# Side-chain variants of a minibinder against a Verrucomicrobiota polynucleotide kinase

Target, polynucleotide kinase: MLSKISKSNDKKMDQESLNKTWFIDIDGTIVKTRNNEQLDEAINSMGEKSYMSEVPIEKSINFIRSIPTSDTIVLTTARDSRHEDHTLKMLKHFRIRYDRILFDLRSGARVLINDIKPVGIAGNTEPLKMAYAINVRRNEGINMSNIIL

Starting binder, 84 residues: NIEEEFGKFFEKFLKNFKENLKYYLRKFGDEDEEEYKRFAKEWKKFFKSQMKEFKEEYPDEELDDEKWIEEFEKYIEKVFEELR

In silico complex, binder last:
């Protein structure tokens, strides 16, 4: 009897007990897409307030609001680091939560490689998948139904 | 029953609201009352959108929207006083 209760508790601790790291793209994912040339043009025409012209995608902002603060959020972007000041002001203005930002990524695919966590390492009774890839439609936001972990 | 299931969601939502507010204050500094009001307004909009999505999962049942909105507003005031 006690072993069955213990096994039930162990299963609840498997996936849900581990904090996650979320890698989340900026352009086309949490704000309407802009390339580096478009950012240059906005900055040249609007100056210090150019960040206010960006368009947040409400569904994605709400997704971030739902992420526990015990998880880590890493924003990833192909934006040139010369746009860092503009981008940080934009994120603050729209109250977009993040822990870290990686600028200067290449425009191609973002590939996450991670080992599978073996049985017993975190008290798990099954191997744990530790790498997930989720693709969303450009400018449409993060759909919660597409997040299958 | 939709009211019981929403109650479970509501407890998680309130926790998220408070944790997000604390994170924002820690990361971006002190908030004046106007910034707090804007934060609360944004989260009330988010709450209403979540209620709408929740009701789509229970199409034949009714949720007391007014009750839950009032409860969230009471909680917002409580958190504001706590962090003042």
């Amino acid at each position: 009897m006690l072993s069955k209760i213990s096994k039930s508790n162990d299963k609840k601790m498997d996936q849900e007990s581990l904090n996650k790291t979320w890698f989340i793209d900026i352009d086309g994912t949490i704000v309407k897409t802009r390339n580096n040339e478009q950012l240059d043009e906005a900055i040249n025409s609007m100056g210090e307030k150019s960040y206010m012209s960006e368009v947040p995608i409400e569904k994605s902002i709400n997704f971030i609001r739902s992420i526990p603060t015990s998880d880590t959020i890493v924003l990833t972007t192909a934006r040139d680091s010369r746009h860092e000041d503009h981008t940080l002001k934009m994120l603050k203005h729209f109250r977009i939560r993040y822990d870290r930002i990686l600028f200067d990524l290449r425009s191609g695919a973002r590939v996450l490689i991670n080992d599978i966590k073996p049985v017993g390492i975190a008290g798990n009774t099954e191997p744990l998948k530790m790498a997930y890839a989720i693709n969303v439609r450009r400018n449409e936001g993060i759909n919660m139904s597409n997040i299958i972990l | 029953n939709i009211e019981e299931e929403f109650g479970k969601f509501f407890e998680k939502f309130l926790k998220n609201f408070k944790e997000n507010l604390k994170y924002y204050l820690r990361k971006f500094g002190d908030e004046d009352e106007e910034e707090y009001k804007r934060f609360a307004k944004e989260w009330k909009k988010f709450f209403k959108s979540q209620m709408k999505e929740f009701k789509e999962e229970y199409p034949d049942e009714e949720l007391d929207d007014e009750k839950w909105i009032e409860e969230f507003e009471k909680y917002i005031e409580k958190v504001f006083e706590e962090l003042r």

The site combines helical target residues, including E58, N62, R65, S66 and K92, with loops spanning I67 to T69 and R95 to D99. In the starting design, binder helix 1 lies along these loops and reaches target K92. Binder helix 2 sets aromatic side chains against target N62 and R65, and acidic ones against target R65 and R95.

All structures and outcomes described here are model predictions, with no experimental measurement behind them. Each candidate is made from the running best, initially the starting design, and compared with it. Edits are always to the binder.

## 1. F46->L

The F46->L candidate scores far below the starting design. In helix 2, binder F46 rests against target N62 and R65, and with leucine there the complex cannot be modelled reliably. The smaller, branched side chain probably covers this helical surface less well than a flat ring.

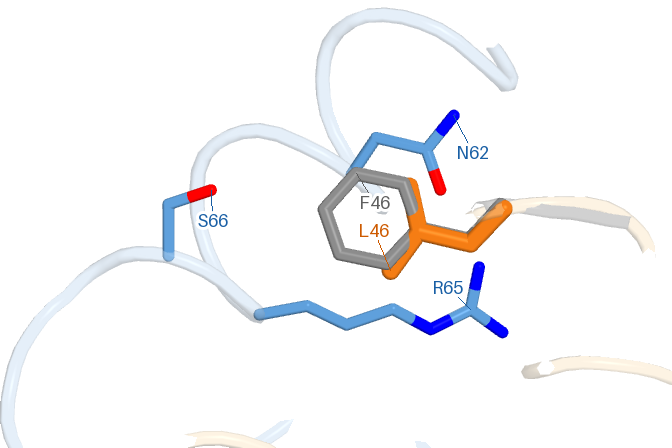
F46->L laid onto the earlier design's pose, with the old side chain in gray, the new one in orange and target N62, R65 and S66 in blue. Each close-up shows one of several predicted models, with close polar atoms joined by dashes; the discussion ignores those that don't recur across predictions.

## 2. K45->G

K45->G leaves predicted binding about the same and is not kept. Glycine removes the salt bridge from helix 2 to target E58, while neighbouring binder F46 gains contact with target S66. The salt bridge appears dispensable, as solvent-exposed ion pairs often are.

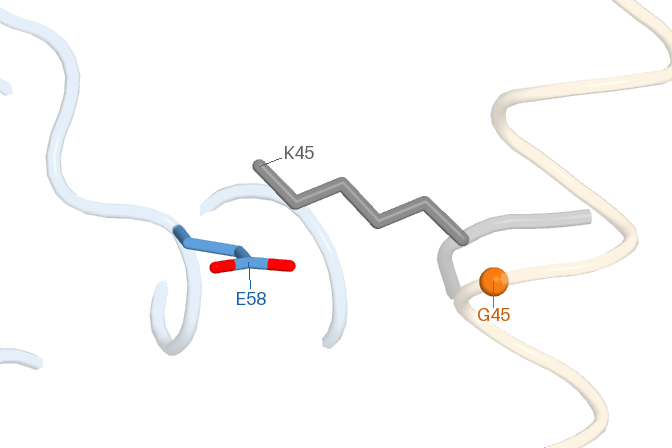
K45->G beside target E58.

## 3. E19->R, Y23->F and F28->I

Together, E19->R, Y23->F and F28->I make a far poorer predicted binder. In helix 1, E19 hydrogen bonds to target T69, Y23 lies against target R97 and bonds to the backbone of target Y98, and F28 meets target K92. The candidate has no dependable binding geometry. Removing the tyrosine hydroxyl, losing the ring at 28 or adding positive charge near a basic site could each contribute.

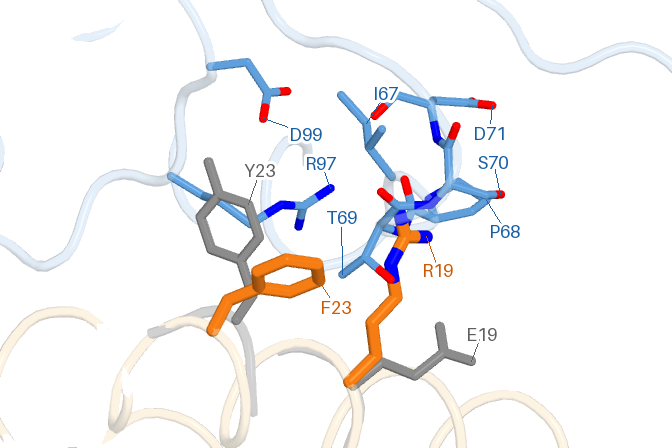
Y23->F and E19->R laid onto the earlier design's pose, near target I67 to D71, R97 and D99.

## 4. E19->G and Y23->W

With E19->G and Y23->W, the candidate scores above the starting design and becomes the running best. Binder W23 retains the hydrogen bond to the target Y98 backbone and spreads across target I96, R97 and Y98. Binder G19 only grazes target T69, and binder N20 and K27 lose their hydrogen bonds to the target backbone, although N20 now leans on target R97. The indole, a broader ring system that still donates a hydrogen bond, plausibly suits this loop, but the edits are not separated here.

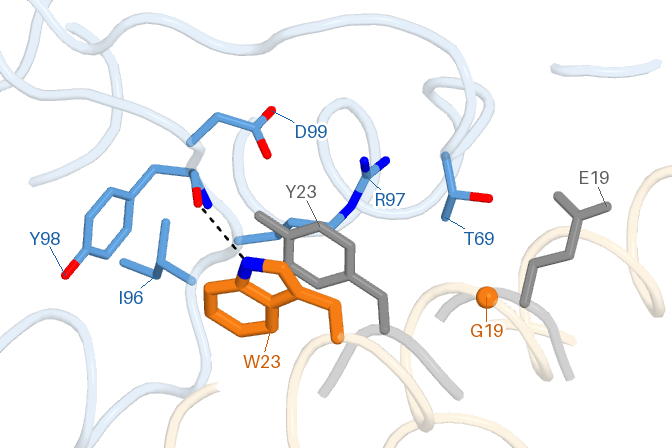
Y23->W and E19->G with target T69 and I96 to D99.

## 5. R38->E, E42->D and Q50->M

Combining R38->E, E42->D and Q50->M gives a candidate level with the running best, which stays. In helix 2, E38 removes a positive charge close to target R95 but also gives up most of the contact with it. Binder D42 preserves the salt bridges to target R65 and R95, and M50 trades a hydrogen bond to the target L2 backbone for packing against that residue. These changes may be small or may cancel.

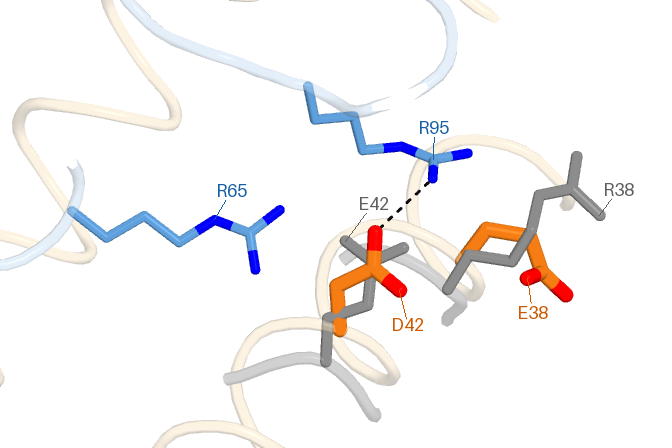
E42->D and R38->E facing target R65 and R95.

## 6. W43->Q and F46->S

The candidate carrying W43->Q and F46->S is a far poorer predicted binder. Both original rings in helix 2 press against target R65, with F46 also covering target N62. Once they give way to smaller polar groups, the binder has no convincing placement. As in candidate 1, this suggests a need for aromatic surface against the arginine, though the share due to W43 is unknown.

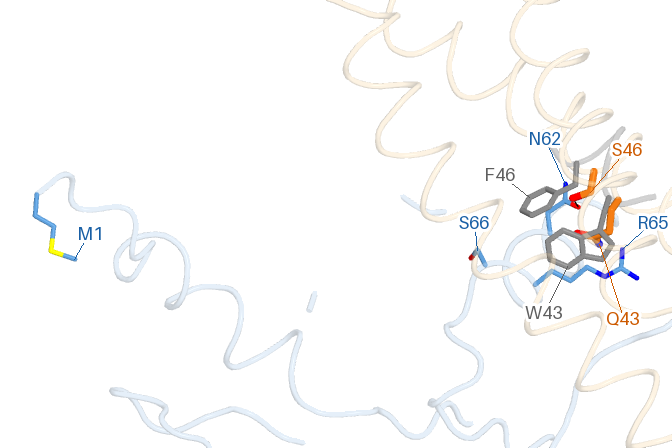
F46->S and W43->Q with target M1, N62, R65 and S66.

## 7. F54->K and E57->T

F54->K with E57->T makes no appreciable difference to predicted binding, and neither is retained. Late in helix 2, position 54 has no persistent target contact before or after, and T57 loses a glancing contact with target K4. The binder shifts on the target, yet this end of the helix seems to contribute little.

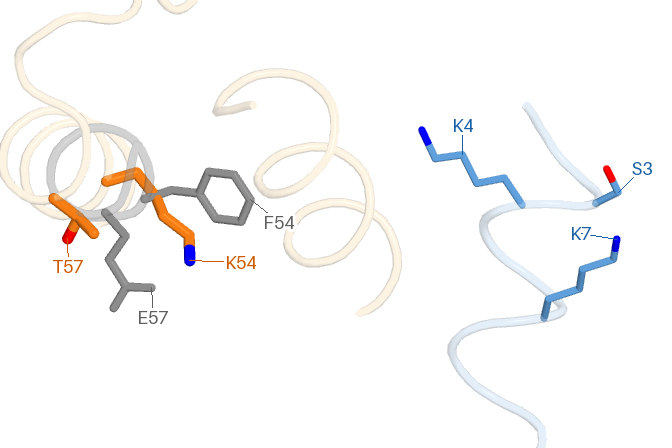
E57->T and F54->K near target S3, K4 and K7.

## 8. F28->D and E57->H

After F28->D and E57->H, the candidate scores below the running best. Binder D28 loses the ring's contact with target K92 and forms no lasting salt bridge in its place. Binder Y24 picks up contact with that lysine, while binder K27 leaves target Y98. Since position 57 gives up only a marginal contact with target K4, as it does harmlessly in candidate 7, the missing ring is the likelier cause.

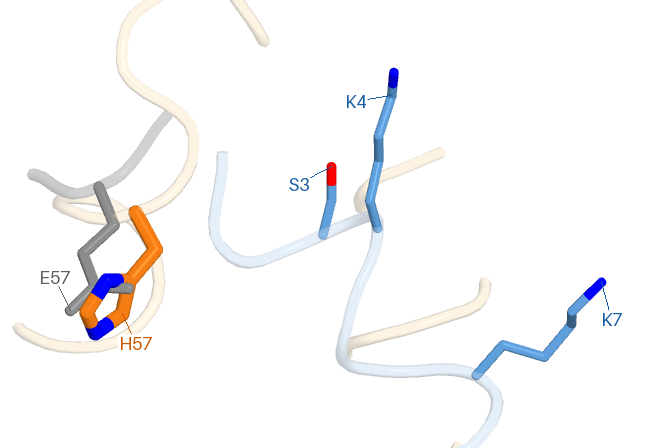
E57->H near target S3, K4 and K7.

## 9. N20->Q

N20->Q yields a poorer predicted binder. In helix 1, N20 hydrogen bonds to target R97 and rests against it. The longer glutamine bonds instead to the backbone of target I64, R65 and I67, and touches target R65, T69 and R97, while binder N16 loses its bond to the target S66 backbone. The new contacts bring no net benefit, perhaps because the extra methylene disturbs a fit suited to asparagine.

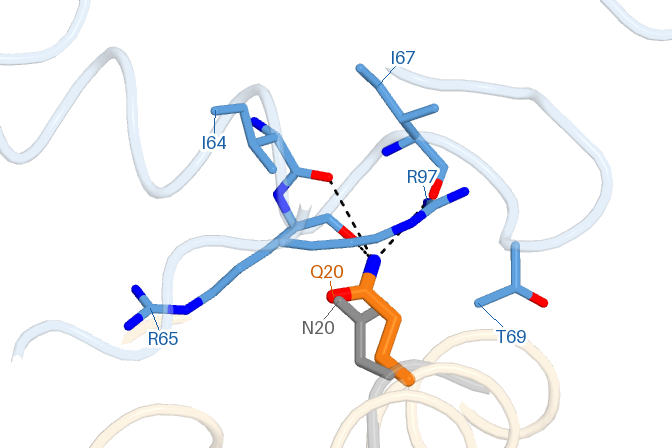
N20->Q among target I64, R65, I67, T69 and R97.

## 10. E53->D

The E53->D candidate scores on a par with the running best and is set aside. Shortening this helix 2 side chain keeps its charge but ends its contact with target M1, which appears to be worth little.

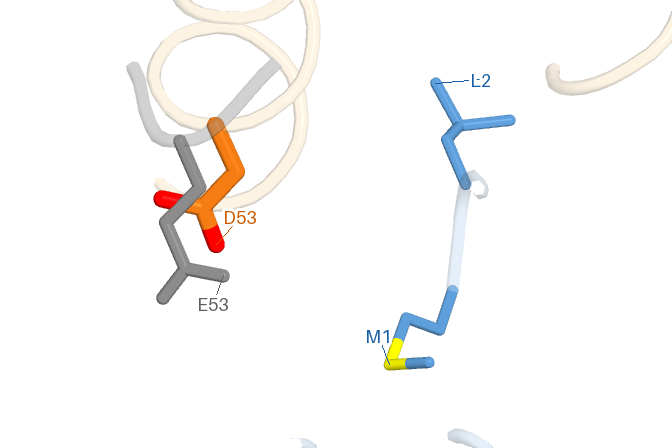
E53->D beside target M1 and L2.

## 11. E11->K

Predicted binding is essentially unchanged by E11->K, which is not carried forward. Neither side chain at this helix 1 position engages the target consistently, which probably explains why reversing the charge is tolerated.

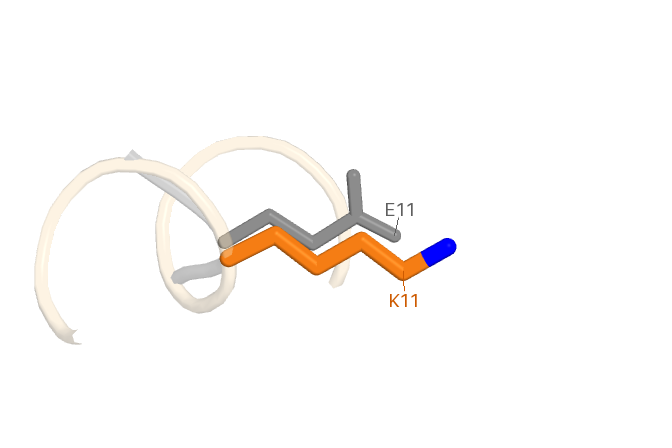
E11->K, with no target residue close enough to be drawn.

## 12. R38->E and E42->D

R38->E and E42->D, now without the edit at 50, again score level with the running best and are not kept. Binder D42 still pairs with target R65 and R95, so either acid can span the gap. Binder E38 hardly reaches target R95, which may be why removing the like charge brings no evident gain.

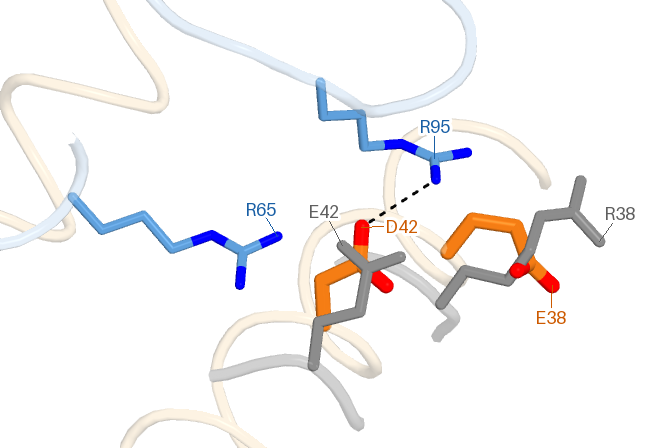
E42->D and R38->E with target R65 and R95.

## 13. E5->D, F46->L and E53->H

The combination of E5->D, F46->L and E53->H is a poorer predicted binder than the running best. Here L46 does sit against target N62 and R65, so leucine can occupy the site in this background. Binder position 5 has no stable target contact, and H53 loses the contact with target M1 that seems dispensable in candidate 10. Read alongside candidate 1, this points to leucine as an inferior substitute for the ring.

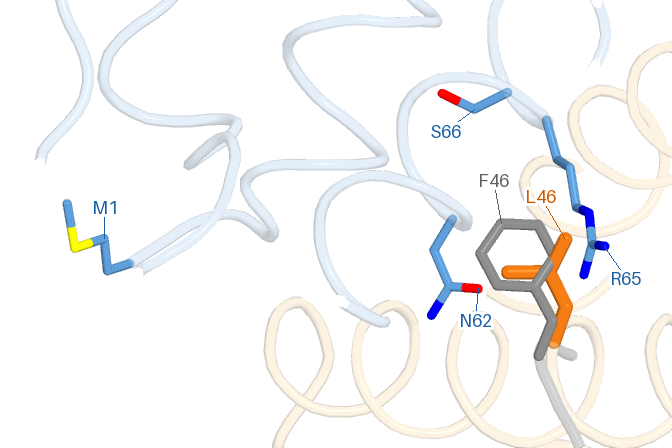
F46->L with target M1, N62, R65 and S66.

## 14. F28->Y

F28->Y alone gives a better predicted binder, which becomes the running best. Tyrosine lies against target K92 just as phenylalanine does, so the contacts do not explain the gain. One possibility is that the ring covers the lysine's hydrocarbon stem while the hydroxyl suits the polar surroundings of its tip.

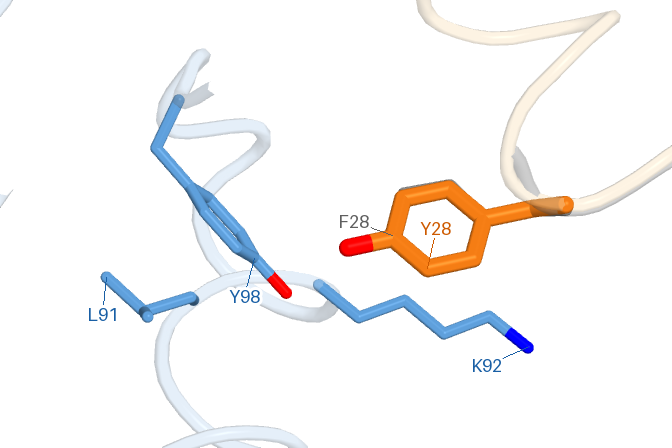
F28->Y beside target L91, K92 and Y98.

## 15. K27->L and E57->D

With K27->L and E57->D, the candidate scores below the running best. In helix 1, K27 lies against target Y98, a contact that leucine does not maintain. Position 57 has no lasting contact with either acid, so the loss more probably comes from position 27, where lysine's long, flexible chain may supply the necessary reach.

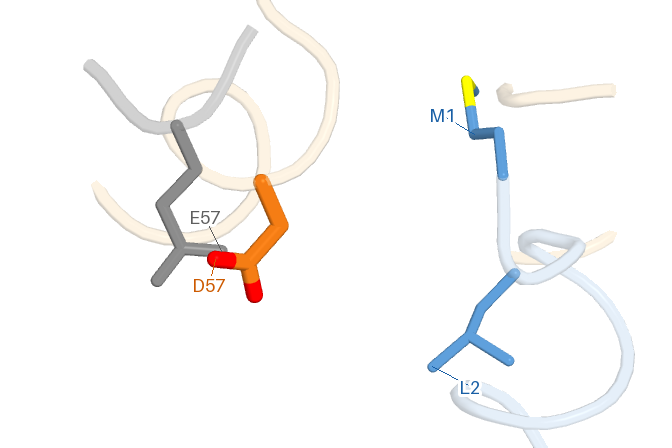
E57->D with target M1 and L2.

## 16. F54->M

F54->M scores about even with the running best and is not adopted. Methionine gains contact with target S3, while binder R38 loses its packing against target R95. As in candidate 7, position 54 seems tolerant of quite different side chains.

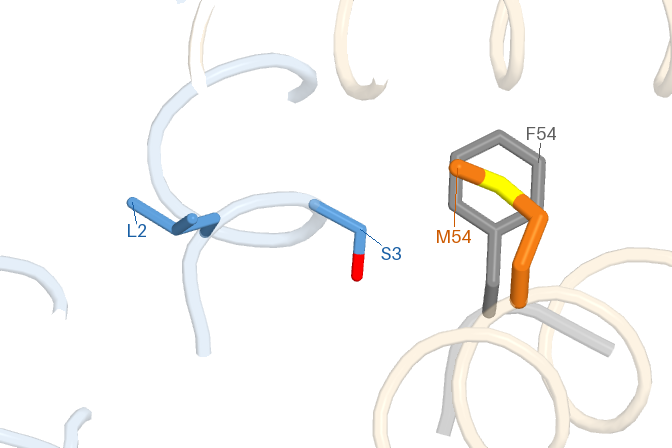
F54->M near target L2 and S3.

## 17. N16->L, K37->E and E42->D

The candidate with N16->L, K37->E and E42->D scores above the running best and replaces it. In helix 1, L16 packs against target S66, where asparagine offers a hydrogen bond to the backbone. In helix 2, position 37 remains without a regular target partner, and D42 maintains the salt bridges to target R65 and R95. The close approach of like charges between binder R38 and target R95 disappears, as does the bridge from binder K45 to target E58.

E42->D brings no gain in candidates 5 and 12, so nonpolar packing at 16, or a more negative binder facing a basic site, seems the likelier explanation. No variant isolates either.

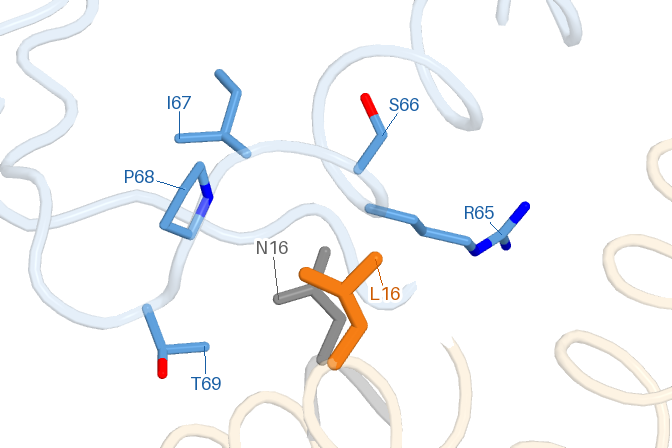
N16->L alongside target R65 to T69.

## 18. G19->E and R38->E

G19->E and R38->E leave predicted binding much the same, and the running best stands. The restored binder E19 touches target T69, E38 withdraws almost entirely from target R95, and binder N20 stops packing against target R97. Position 19 appears permissive, which supports, without proving, the idea that W23 drives the gain in candidate 4.

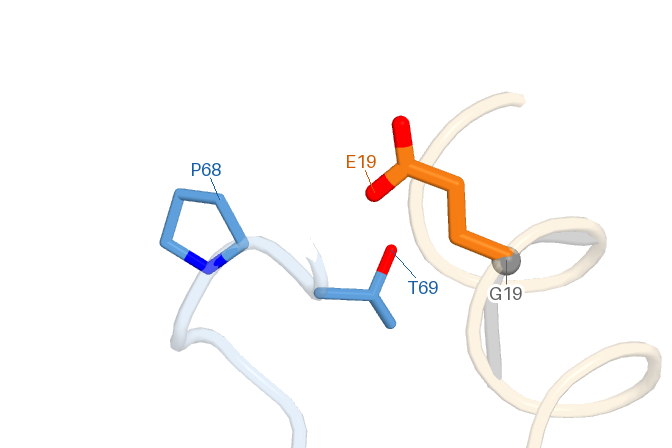
G19->E beside target P68 and T69.

## The final design and what the target wants

Candidate 17 is the best overall. It carries N16->L, E19->G, Y23->W, F28->Y, K37->E and E42->D, and is a far better predicted binder than the starting design, with a confidently modelled interface.

Final binder: NIEEEFGKFFEKFLKLFKGNLKWYLRKYGDEDEEEYERFAKDWKKFFKSQMKEFKEEYPDEELDDEKWIEEFEKYIEKVFEELR

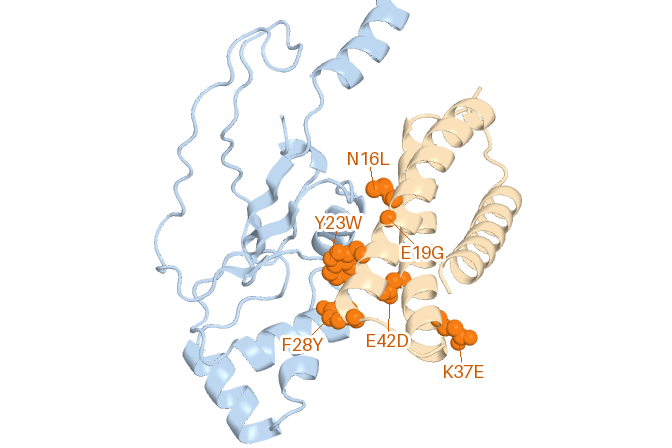
The whole final complex, with the target in pale blue, the binder in pale orange and side chains that differ from the start as orange spheres.

The predictions favor aromatic rings laid against the target's long basic side chains, with acids nearby to pair with the charges. On binder helix 1, this means tryptophan at 23 across target I96 to Y98, tyrosine at 28 against target K92, and asparagine at 20 beside target R97. Lysine at 27 against target Y98 and leucine at 16 against target S66 also appear useful, though the evidence comes from combined edits.

On binder helix 2, the predictions favor keeping F46 and W43 over target R65, with either acid at 42 bridging target R65 and R95. In the final model, binder Y24, R38 and F39 also surround target R95, binder E35 pairs with it, and binder loop residue E31 pairs with target K92.

The clearest things to avoid are replacing the ring at 46 and lengthening N20 to glutamine. Candidates lacking a ring at 28 also score lower. Binder positions 11, 19, 38, 45, 53, 54 and 57 tolerate at least some change, and added contacts with the target's N-terminal residues bring no predicted benefit.